Researcher: The target is excisionase from Sphingomonadales: MGTTSTIEPIALPPKMAFAAIGVGVTKGYELIAAGELETFKIGRATRITTSSIKALVARRLEAQSKDAA

The starting antibody Fv, numbered sequentially along each chain, is: VH: QVQLQESGPGLVKPSETLSLTCSVSGASIRSYQWIWIRQPAGKGLEWIGRFNRNGIANYNPSLRSRVTMSVDTSKNQFSLKLTSVTAADTAVYYCARATYSISDGKWDAYWGQGTLVTVSS VL: DIQMTQSPATLSASVGDRVSITCRASQSLFGLAAWYQQKPGKAPKLLIYKASTLASGVPSRFSGSGSGSEFTLTISSLQPDDFAIYYCQQLFGTPWTFGQGTKVEIK

Modelled complex:
């Protein structure tokens, strides 16, 4: 079902990025506004860096660990 | 308490560079997004630019060719430079923490008091 | 750039009136709009974020609505302290543009 190339993507369209972290459109754009996801434009198309997606997940896992401790 | 304070020269000559610094206390500058906004006398607010948490700046296209923002994490400060100024750049300049939250909690907004910069001979 | 068009430019009203200010965006914002109040010589103060959420310490007579490209700030019973300039701002995409402002003044 994925459309990944033979190289690992370095950026994704918004729908794919939001799906990759399991959030809906509204929450996804809130994360962009909050600076949790990094974006750039190609023409009118918005792209989200996969590095920012990974950083978001890492930060959230780290935060949950500290709260549970 | 998060507090922001603008500092820099209040008078800048035409064609020179306007430089301002925002000092942040009560929060680590690394944890948030930080913005510069200006307001000419009797006019509306103009967003100048922001840093995201990765230190990447985005600027208002109307100012992009003349503006540079930077951050100094060791001093907990972020800065604005605007080159080739004219009288049209006379305004109150505000630094601010952008309005949003990391965790779906409360969104907070913190603004400096503003500093007037006058461009005049 | 996302254009934010605010109306009216000036609103004359009396204490106790219900007043509304409208802001239209040139595209959908997914609720990422904020409202600010600014008094002379002061920095803007956040009133509403995410279109309808009241900021901490803001009186409940202020409310916001909208989720697409049109957003409204309402003051249910205008008080003397509410005479100020109000700005909307979009937070959907950089540059994070402001509306041109609405001055609310005593009739």
């Amino acid at each position: 079902m994925g459309t990944t190339s033979t190289i690992e993507p370095i950026a994704l369209p918004p729908k794919m990025a939001f799906a990759a972290i399991g959030v809906g459109v509204t929450k996804g754009y809130e994360l962009i506004a909050a600076g949790e996801l990094e974006t750039f434009k190609i023409g009118r198309a918005t792209r989200i860096t996969t590095s920012s997606i990974k950083a978001l997940v890492a930060r959230r896992l780290e935060a949950q660990s500290k709260d549970a401790a | 308490q998060v507090q922001l304070q603008e500092s820099g020269p209040g008078l800048v000559k035409p064609s020179e560079t306007l430089s301002l610094t925002c000092s942040v206390s009560g929060a680590s500058i690394r944890s948030y997004q930080w913005i510069w906004i200006r307001q000419p006398a009797g006019k509306g607010l103009e967003w100048i630019g922001r840093f995201n948490r990765n230190g990447i700046a985005n600027y208002n296209p109307s100012l992009r060719s003349r503006v540079t923002m930077s951050v100094d994490t060791s001093k907990n400060q972020f800065s604005l430079k605007l080159t080739s100024v004219t009288a049209a750049d006379t305004a109150v300049y505000y630094c601010a923490r952008a309005t949003y939250s990391i965790s779906d909690g409360k969104w907070d907004a913190y603004w400096g008091q503003g500093t007037l910069v006058t461009v005049s001979s | 750039d996302i254009q934010m068009t605010q109306s009216p430019a000036t609103l004359s009203a009396s204490v106790g009136d219900r007043v509304s200010i409208t802001c239209r965006a040139s595209q959908s914002l997914f609720g990422l709009a904020a409202w600010y109040q600014q008094k002379p010589g002061k920095a803007p103060k956040l009133l509403i974020y995410k279109a309808s959420t009241l900021a901490s310490g803001v009186p409940s007579r202020f409310s916001g609505s909208g989720s697409g490209s049109e957003f409204t700030l309402t003051i249910s019973s205008l008080q003397p302290d509410d005479f100020a300039i109000y700005y909307c701002q979009q937070l959907f995409g950089t540059p994070w543009t402001f509306g041109q402002g609405t001055k609310v003044e005593i009739k």

Modeller: All structures and binding changes here are computed rather than measured, and reflect how a structure prediction rates each variant's interface.

Researcher: Characterise the binding outcome of heavy-chain Asp104 to Gln with light-chain Lys50 to Asn and Leu91 to Ile.

Modeller: Predicted binding is impaired, so the starting design stays. Originally, light-chain Lys50 rests against target Glu30, light-chain Leu91 grazes target Ala33, and heavy-chain Asp104 has no steady partner. The variant cannot be placed confidently. Removing a positive charge beside an acid may hurt, but no replacement is isolated.

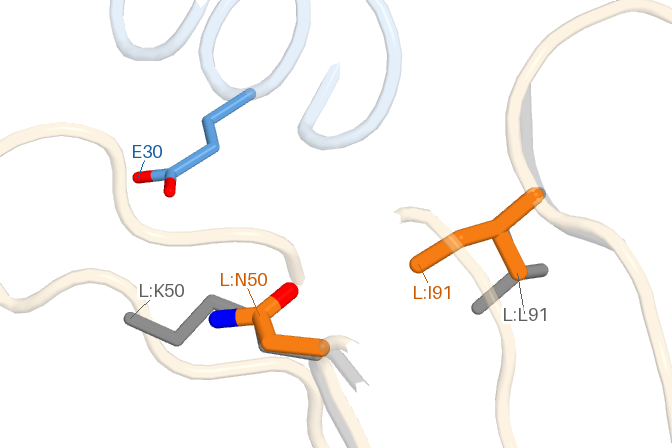
Light-chain Lys50 to Asn and Leu91 to Ile are overlaid on the earlier pose near target Glu30, with old side chains gray, new ones orange and target residues blue. The close-ups each come from a single predicted structure, whose polar contacts are dashed; the description keeps to bonds found in a majority of the models.

Researcher: Summarise the consequence of heavy-chain Arg53 to Trp and Asp104 to Trp.

Modeller: Reduced binding is predicted, and neither is kept. Heavy-chain Arg53 forms a salt bridge with target Glu36, although it lies near the like-charged target Arg59. Tryptophan cannot supply that bridge, and two bulky rings may be hard to fit, but there is no reliable pose to check.

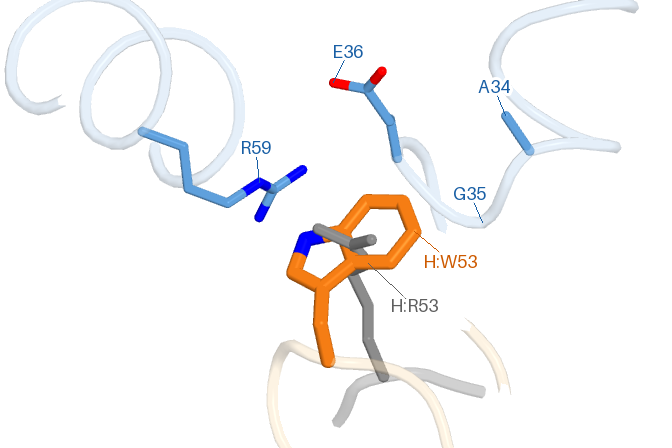
Heavy-chain Arg53 to Trp is shown with target Ala34, Gly35, Glu36 and Arg59.

Researcher: Does binding get worse or better with light-chain Phe92 to Lys?

Modeller: Better, the prediction says, making this the best design so far. Both side chains lie against target Tyr29, and lysine may suit that ring by offering a positive charge on a long hydrocarbon stem. Elsewhere, heavy-chain Gln33 gains packing with target Ala34, and heavy-chain Ile102 with target Arg60, so the benefit could be partly indirect.

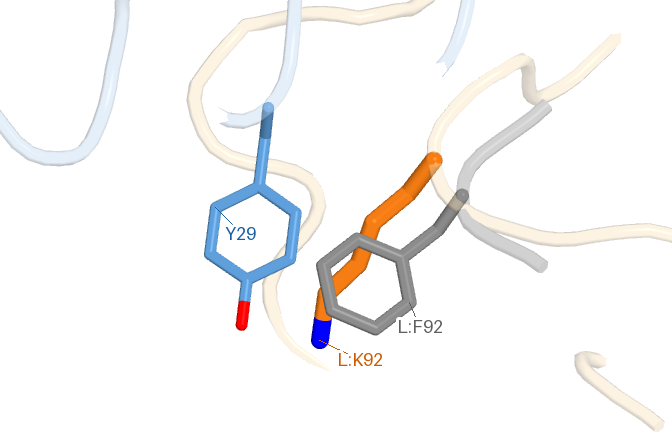
Light-chain Phe92 to Lys is shown with target Tyr29.

Researcher: Is the variant with heavy-chain Arg50 to Lys, Arg53 to Glu and Asn54 to Phe a stronger binder than the best design so far?

Modeller: No, it is predicted to be far weaker and is dropped. Beforehand, heavy-chain Arg53 pairs with target Glu36, heavy-chain Arg50 skims target Ile32, Ala33 and Gly35, and heavy-chain Asn54 brushes target Glu38 and Arg59. No dependable pose emerges afterwards. Turning a salt bridge into two facing acids is one plausible cause.

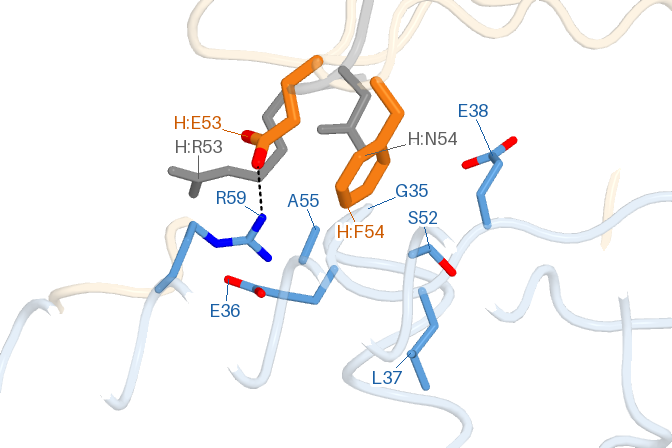
Heavy-chain Asn54 to Phe and Arg53 to Glu appear with target residues including Glu36, Glu38 and Arg59.

Researcher: Predict which way heavy-chain Arg53 to His with light-chain Leu32 to Ile shifts affinity.

Modeller: Neither way; expected affinity is about unchanged, and the pair is not adopted. Isoleucine preserves the packing against target Tyr29 and Glu30. Histidine gives up the bridge to target Glu36, and hydrogen bonds to target Ala34 and Glu38 also go. However, heavy-chain Asn52 and Asn54 gain hydrogen bonds to the backbone of target Gly35, which may compensate.

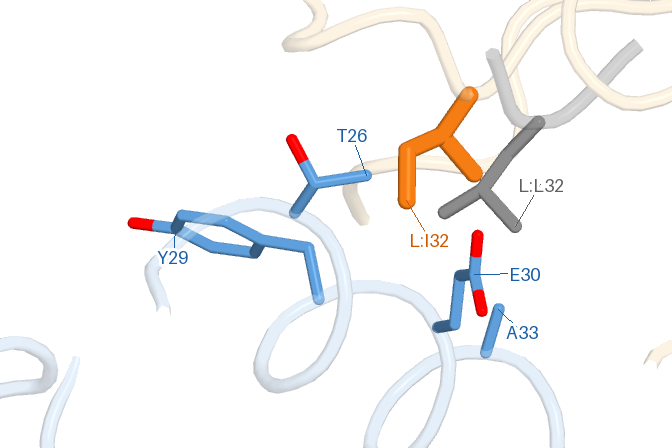
Light-chain Leu32 to Ile is shown with target Thr26, Tyr29, Glu30 and Ala33.

Researcher: Compared with the best design so far, does heavy-chain Ile102 to Val with light-chain Leu91 to Phe improve binding?

Modeller: No, modelled binding is on a par, so neither carries forward. The isoleucine contacts target Glu36 and Arg60, whereas valine meets target Lys27, Glu30 and Leu31. Phenylalanine sits more fully against target Ala33, but heavy-chain Trp107 loses its packing with target Ala34. Contacts seem to be traded without net benefit.

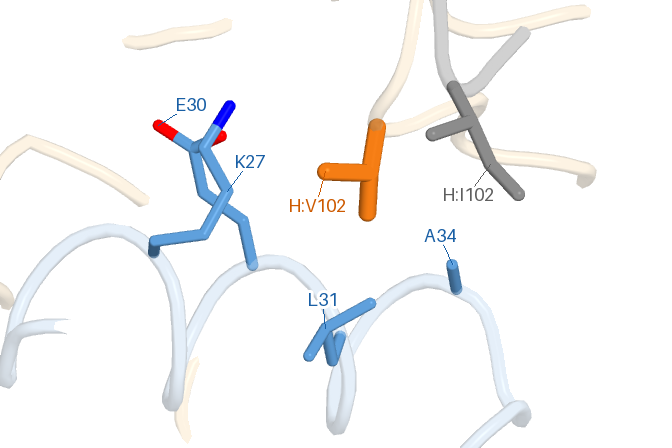
Heavy-chain Ile102 to Val appears with target Lys27, Glu30, Leu31 and Ala34, the old binder overlaid on the new pose.

Researcher: What is the binding outcome of heavy-chain Asn52 to His?

Modeller: Predicted binding is essentially unchanged, and asparagine stays. Its hydrogen bond to target Glu38 gives way to histidine packing against target Gly35, suggesting that this bond is replaceable.

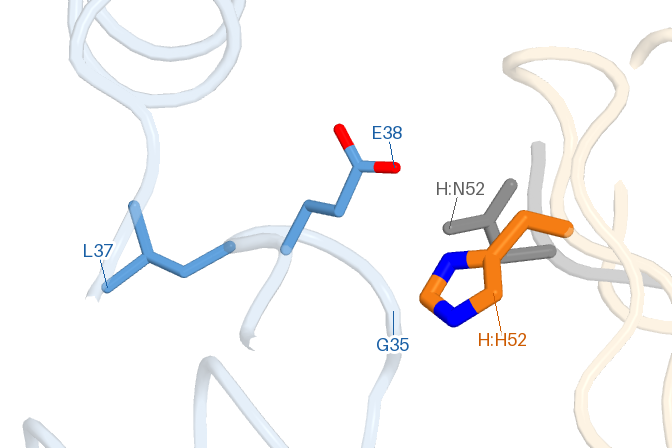
Heavy-chain Asn52 to His is shown with target Gly35, Leu37 and Glu38.

Researcher: Summarise what light-chain Leu91 to Ile does on its own.

Modeller: Computed binding is about unaltered, so leucine remains. Isoleucine branches closer to the backbone and turns a glancing contact with target Ala33 into packing, but closer contact here appears to add little.

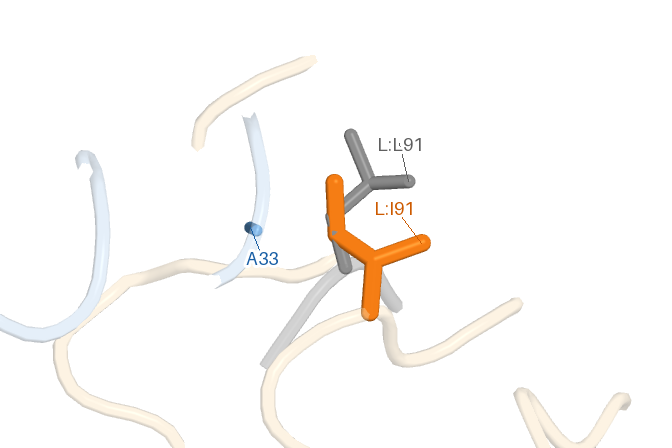
Light-chain Leu91 to Ile is shown with target Ala33.

Researcher: Is binding worse or better with heavy-chain Arg50 to Leu and Arg53 to His, plus light-chain Lys92 to Met?

Modeller: Far worse, by prediction, and the variant is discarded without a trustworthy pose. It removes positive charges beside target Ala33, Glu36 and Tyr29, respectively. The same histidine is tolerated in an earlier variant, so suspicion falls on the other two replacements or on the combination.

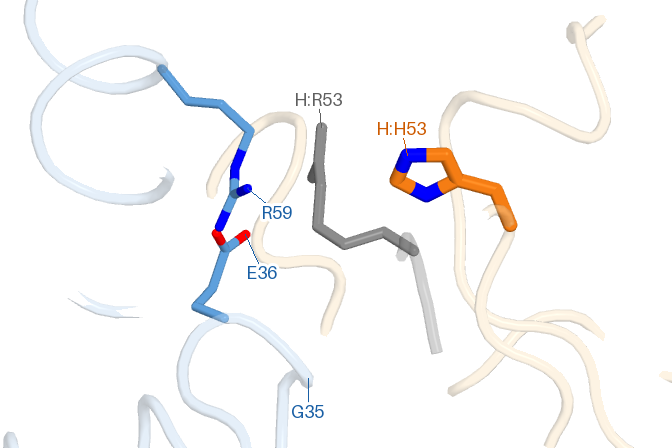
Heavy-chain Arg53 to His is overlaid on the earlier pose with target Gly35, Glu36 and Arg59.

Researcher: Do heavy-chain Gln33 to Asn and Gly105 to Ser, with light-chain Lys92 to Asn, make a stronger binder?

Modeller: No, a much weaker one is predicted, and none is retained. Heavy-chain Gln33 hydrogen-bonds to the backbone of target Ala33 and Ala34, which the shorter asparagine might not reach. Heavy-chain Gly105 grazes target Lys27, and light-chain Lys92 lies against target Tyr29. With the variant's placement uncertain, any of the three could be responsible.

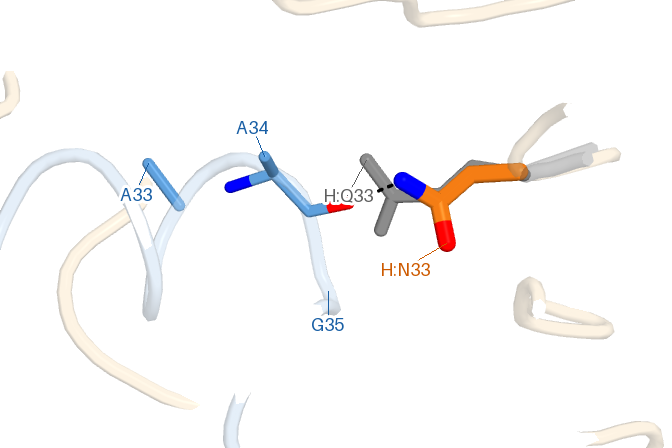
Heavy-chain Gln33 to Asn is shown with target Ala33, Ala34 and Gly35.

Researcher: In which direction do heavy-chain Ile56 to Met and Tyr100 to His move affinity?

Modeller: Neither; predicted affinity stays about level, and both are left behind. Methionine meets target Glu38 more loosely than isoleucine does. Histidine keeps the tyrosine's packing with target Ala34 but lacks its hydrogen bonds to target Lys27 and Glu30, so those seem dispensable here. Heavy-chain Ile102 also takes over from heavy-chain Trp107 against target Ala34.

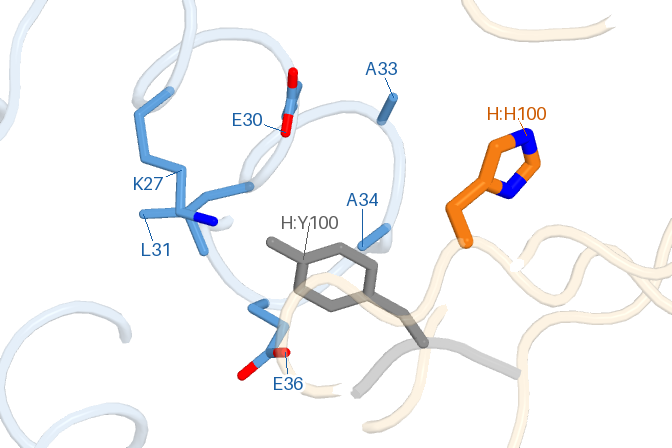
Heavy-chain Tyr100 to His appears with target residues including Lys27, Glu30 and Ala34.

Researcher: Against the best design so far, is binding improved by heavy-chain Ile102 to Leu and Ser103 to Gln, with light-chain Gly93 to Asp?

Modeller: Yes, predicted binding improves, and all three carry forward. Where glycine has no steady partner, light-chain Asp93 forms a salt bridge with target Lys41. Heavy-chain position 102 goes from packing with target Glu36 and Arg60 to brushing target Leu31 and Arg60, while heavy-chain position 103 remains unengaged. The new charge pair is the likeliest contributor, though it is not tested alone.

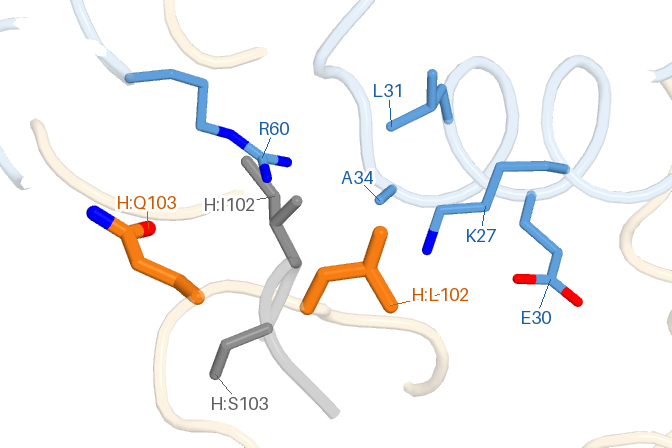
Heavy-chain Ile102 to Leu and Ser103 to Gln appear with target residues including Leu31 and Arg60, the old binder overlaid on the new pose.

Researcher: Characterise the outcome of heavy-chain Ile56 to Arg and Gln103 to Asp, with light-chain Thr94 to Glu.

Modeller: Improved binding is predicted, and this becomes the best design so far. Arginine turns a faint contact with target Glu38 into a salt bridge, and heavy-chain Arg50 gains hydrogen bonds to the backbone of target Ile32 and Ala33. Heavy-chain Asp103 has no steady contact here, and light-chain Glu94, like the threonine, only grazes target Lys41. The added polar bonds plausibly help, but the credit belongs to the set.

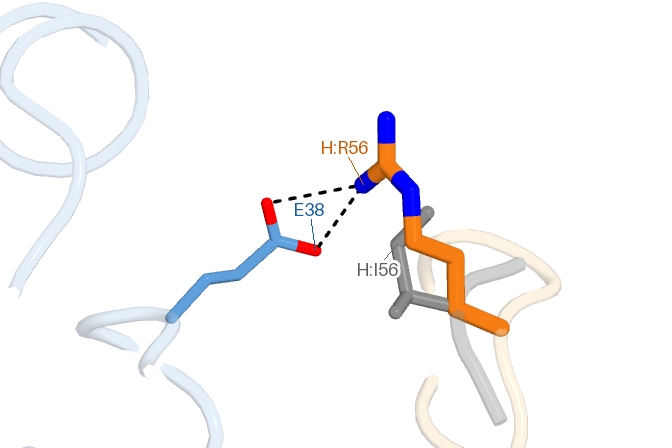
Heavy-chain Ile56 to Arg is shown with target Glu38.

Researcher: What is the consequence of light-chain Leu32 to Met and Trp96 to Phe?

Modeller: Modelled binding is enhanced, and both are kept. Methionine maintains the packing with target Tyr29 and Glu30. Tryptophan presses against target Ala33, whereas the smaller phenylalanine only skims target Ile32 and Ala33. These local contacts do not explain the gain. The interface may settle differently, since heavy-chain Asn52 gains packing with target Gly35 and Glu38 and a hydrogen bond to the latter, while heavy-chain Leu102 comes off target Glu36.

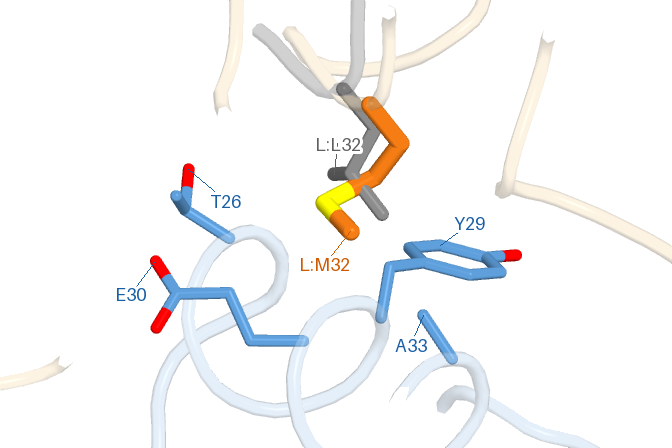
Light-chain Leu32 to Met is shown with target Thr26, Tyr29, Glu30 and Ala33.

Researcher: Does binding get worse or better with heavy-chain Asn52 to Leu and light-chain Lys92 to Leu?

Modeller: Far worse is the prediction, so both are rejected. Leucine can neither reproduce the asparagine's hydrogen bond to target Glu38 nor offer the lysine's charge beside target Tyr29. That bond seems replaceable in earlier variants, so its loss alone is a doubtful explanation, and the pose is too uncertain to say more.

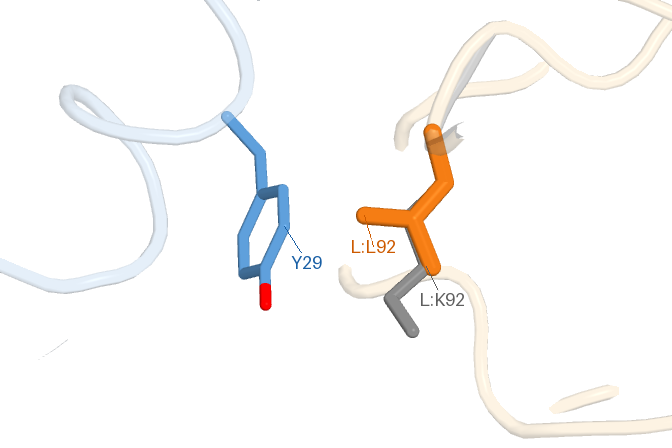
Light-chain Lys92 to Leu is overlaid on the earlier pose with target Tyr29.

Researcher: Is the variant with heavy-chain Arg50 to His and Asn54 to Arg a stronger binder?

Modeller: No, it is computed to be far weaker and is set aside. Heavy-chain position 54 exchanges hydrogen bonds to target Glu38 and Arg59 for a salt bridge with that glutamate and packing with target Ser51, Ser52 and Ala55. Histidine loses the bonds to the backbone of target Ile32 and Ala33 and finds no steady substitute. The lost hydrogen bonds may outweigh the new contacts.

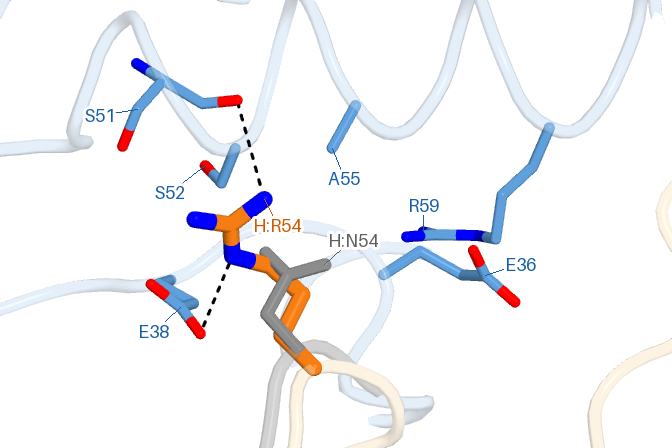
Heavy-chain Asn54 to Arg appears with target residues including Glu38, Ser51, Ser52 and Ala55.

Researcher: Predict how light-chain Phe96 to Lys shifts affinity.

Modeller: Downward; affinity is expected to drop, and phenylalanine stays. Lysine replaces a light touch with a hydrogen bond to the backbone of target Ala33. Yet heavy-chain Gln33 loses its bonds to the backbone of target Ala33 and Ala34, and heavy-chain Arg50 loses its bond to target Ile32. The lysine may disrupt a network that already serves this helix end.

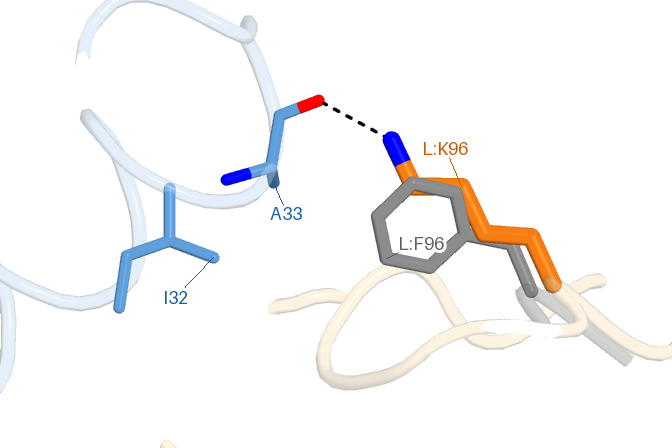
Light-chain Phe96 to Lys is shown with target Ile32 and Ala33.

Researcher: Do heavy-chain Tyr100 to Leu and Trp107 to Met, with light-chain Phe30 to Tyr, improve on the best design so far?

Modeller: No, predicted binding is comparable, and they are not adopted. Leucine keeps the packing with target Glu30 and Ala34 without the hydrogen bonds to target Lys27 and Glu30. Methionine loses the tryptophan's contact with target Ala33 and Ala34, while light-chain Tyr30 still covers target Val25 and Tyr29. Heavy-chain Leu102 moves from target Leu56 to target Leu31 and Glu36, perhaps offsetting the losses.

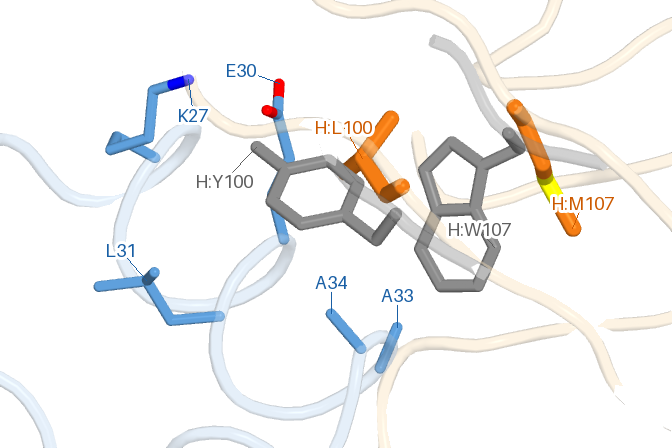
Heavy-chain Tyr100 to Leu and Trp107 to Met appear with target Lys27, Glu30, Leu31, Ala33 and Ala34.

Researcher: Which design is best overall?

Modeller: It combines heavy-chain Ile56 to Arg, Ile102 to Leu and Ser103 to Asp with light-chain Leu32 to Met, Phe92 to Lys, Gly93 to Asp, Thr94 to Glu and Trp96 to Phe. Its predicted binding is far better than the starting design's, with moderate confidence in the interface.

Its sequence is: VH: QVQLQESGPGLVKPSETLSLTCSVSGASIRSYQWIWIRQPAGKGLEWIGRFNRNGRANYNPSLRSRVTMSVDTSKNQFSLKLTSVTAADTAVYYCARATYSLDDGKWDAYWGQGTLVTVSS VL: DIQMTQSPATLSASVGDRVSITCRASQSLFGMAAWYQQKPGKAPKLLIYKASTLASGVPSRFSGSGSGSEFTLTISSLQPDDFAIYYCQQLKDEPFTFGQGTKVEIK

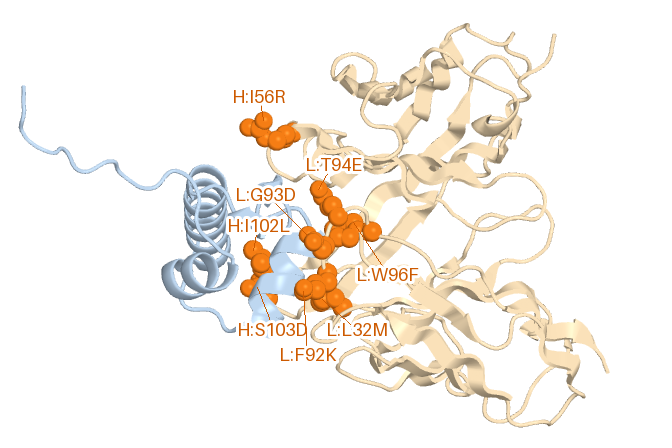
The whole final complex shows the target in pale blue and the binder in pale orange, with side chains that differ from the start as orange spheres.

Researcher: What does this target want from a binder?

Modeller: The predictions favor long hydrogen-bond donors, heavy-chain Gln33 and Arg50, reaching the backbone at the helix end from target Ile32 to Ala34. Around these, they favor complementary charges: heavy-chain Arg53 and Arg56 against target Glu36 and Glu38, light-chain Asp93 against target Lys41 and, in the final model, heavy-chain Asp103 against target Arg60. Heavy-chain Asn52 and Asn54 add hydrogen bonds to target Glu38. Target Tyr29 is covered by light-chain Phe30, Met32 and Lys92, with lysine preferred to phenylalanine at that last position.

Heavy-chain Tyr100 and Trp107 look more negotiable, and extra packing from light-chain position 91 brings no evident gain. The predictions argue against lysine at light-chain position 96. They also advise caution over replacing heavy-chain Gln33, heavy-chain Arg50 or light-chain Lys92, since every variant that does so fares far worse, although always alongside other replacements. A new contact appears most useful when it leaves the hydrogen bonds to the target's backbone intact.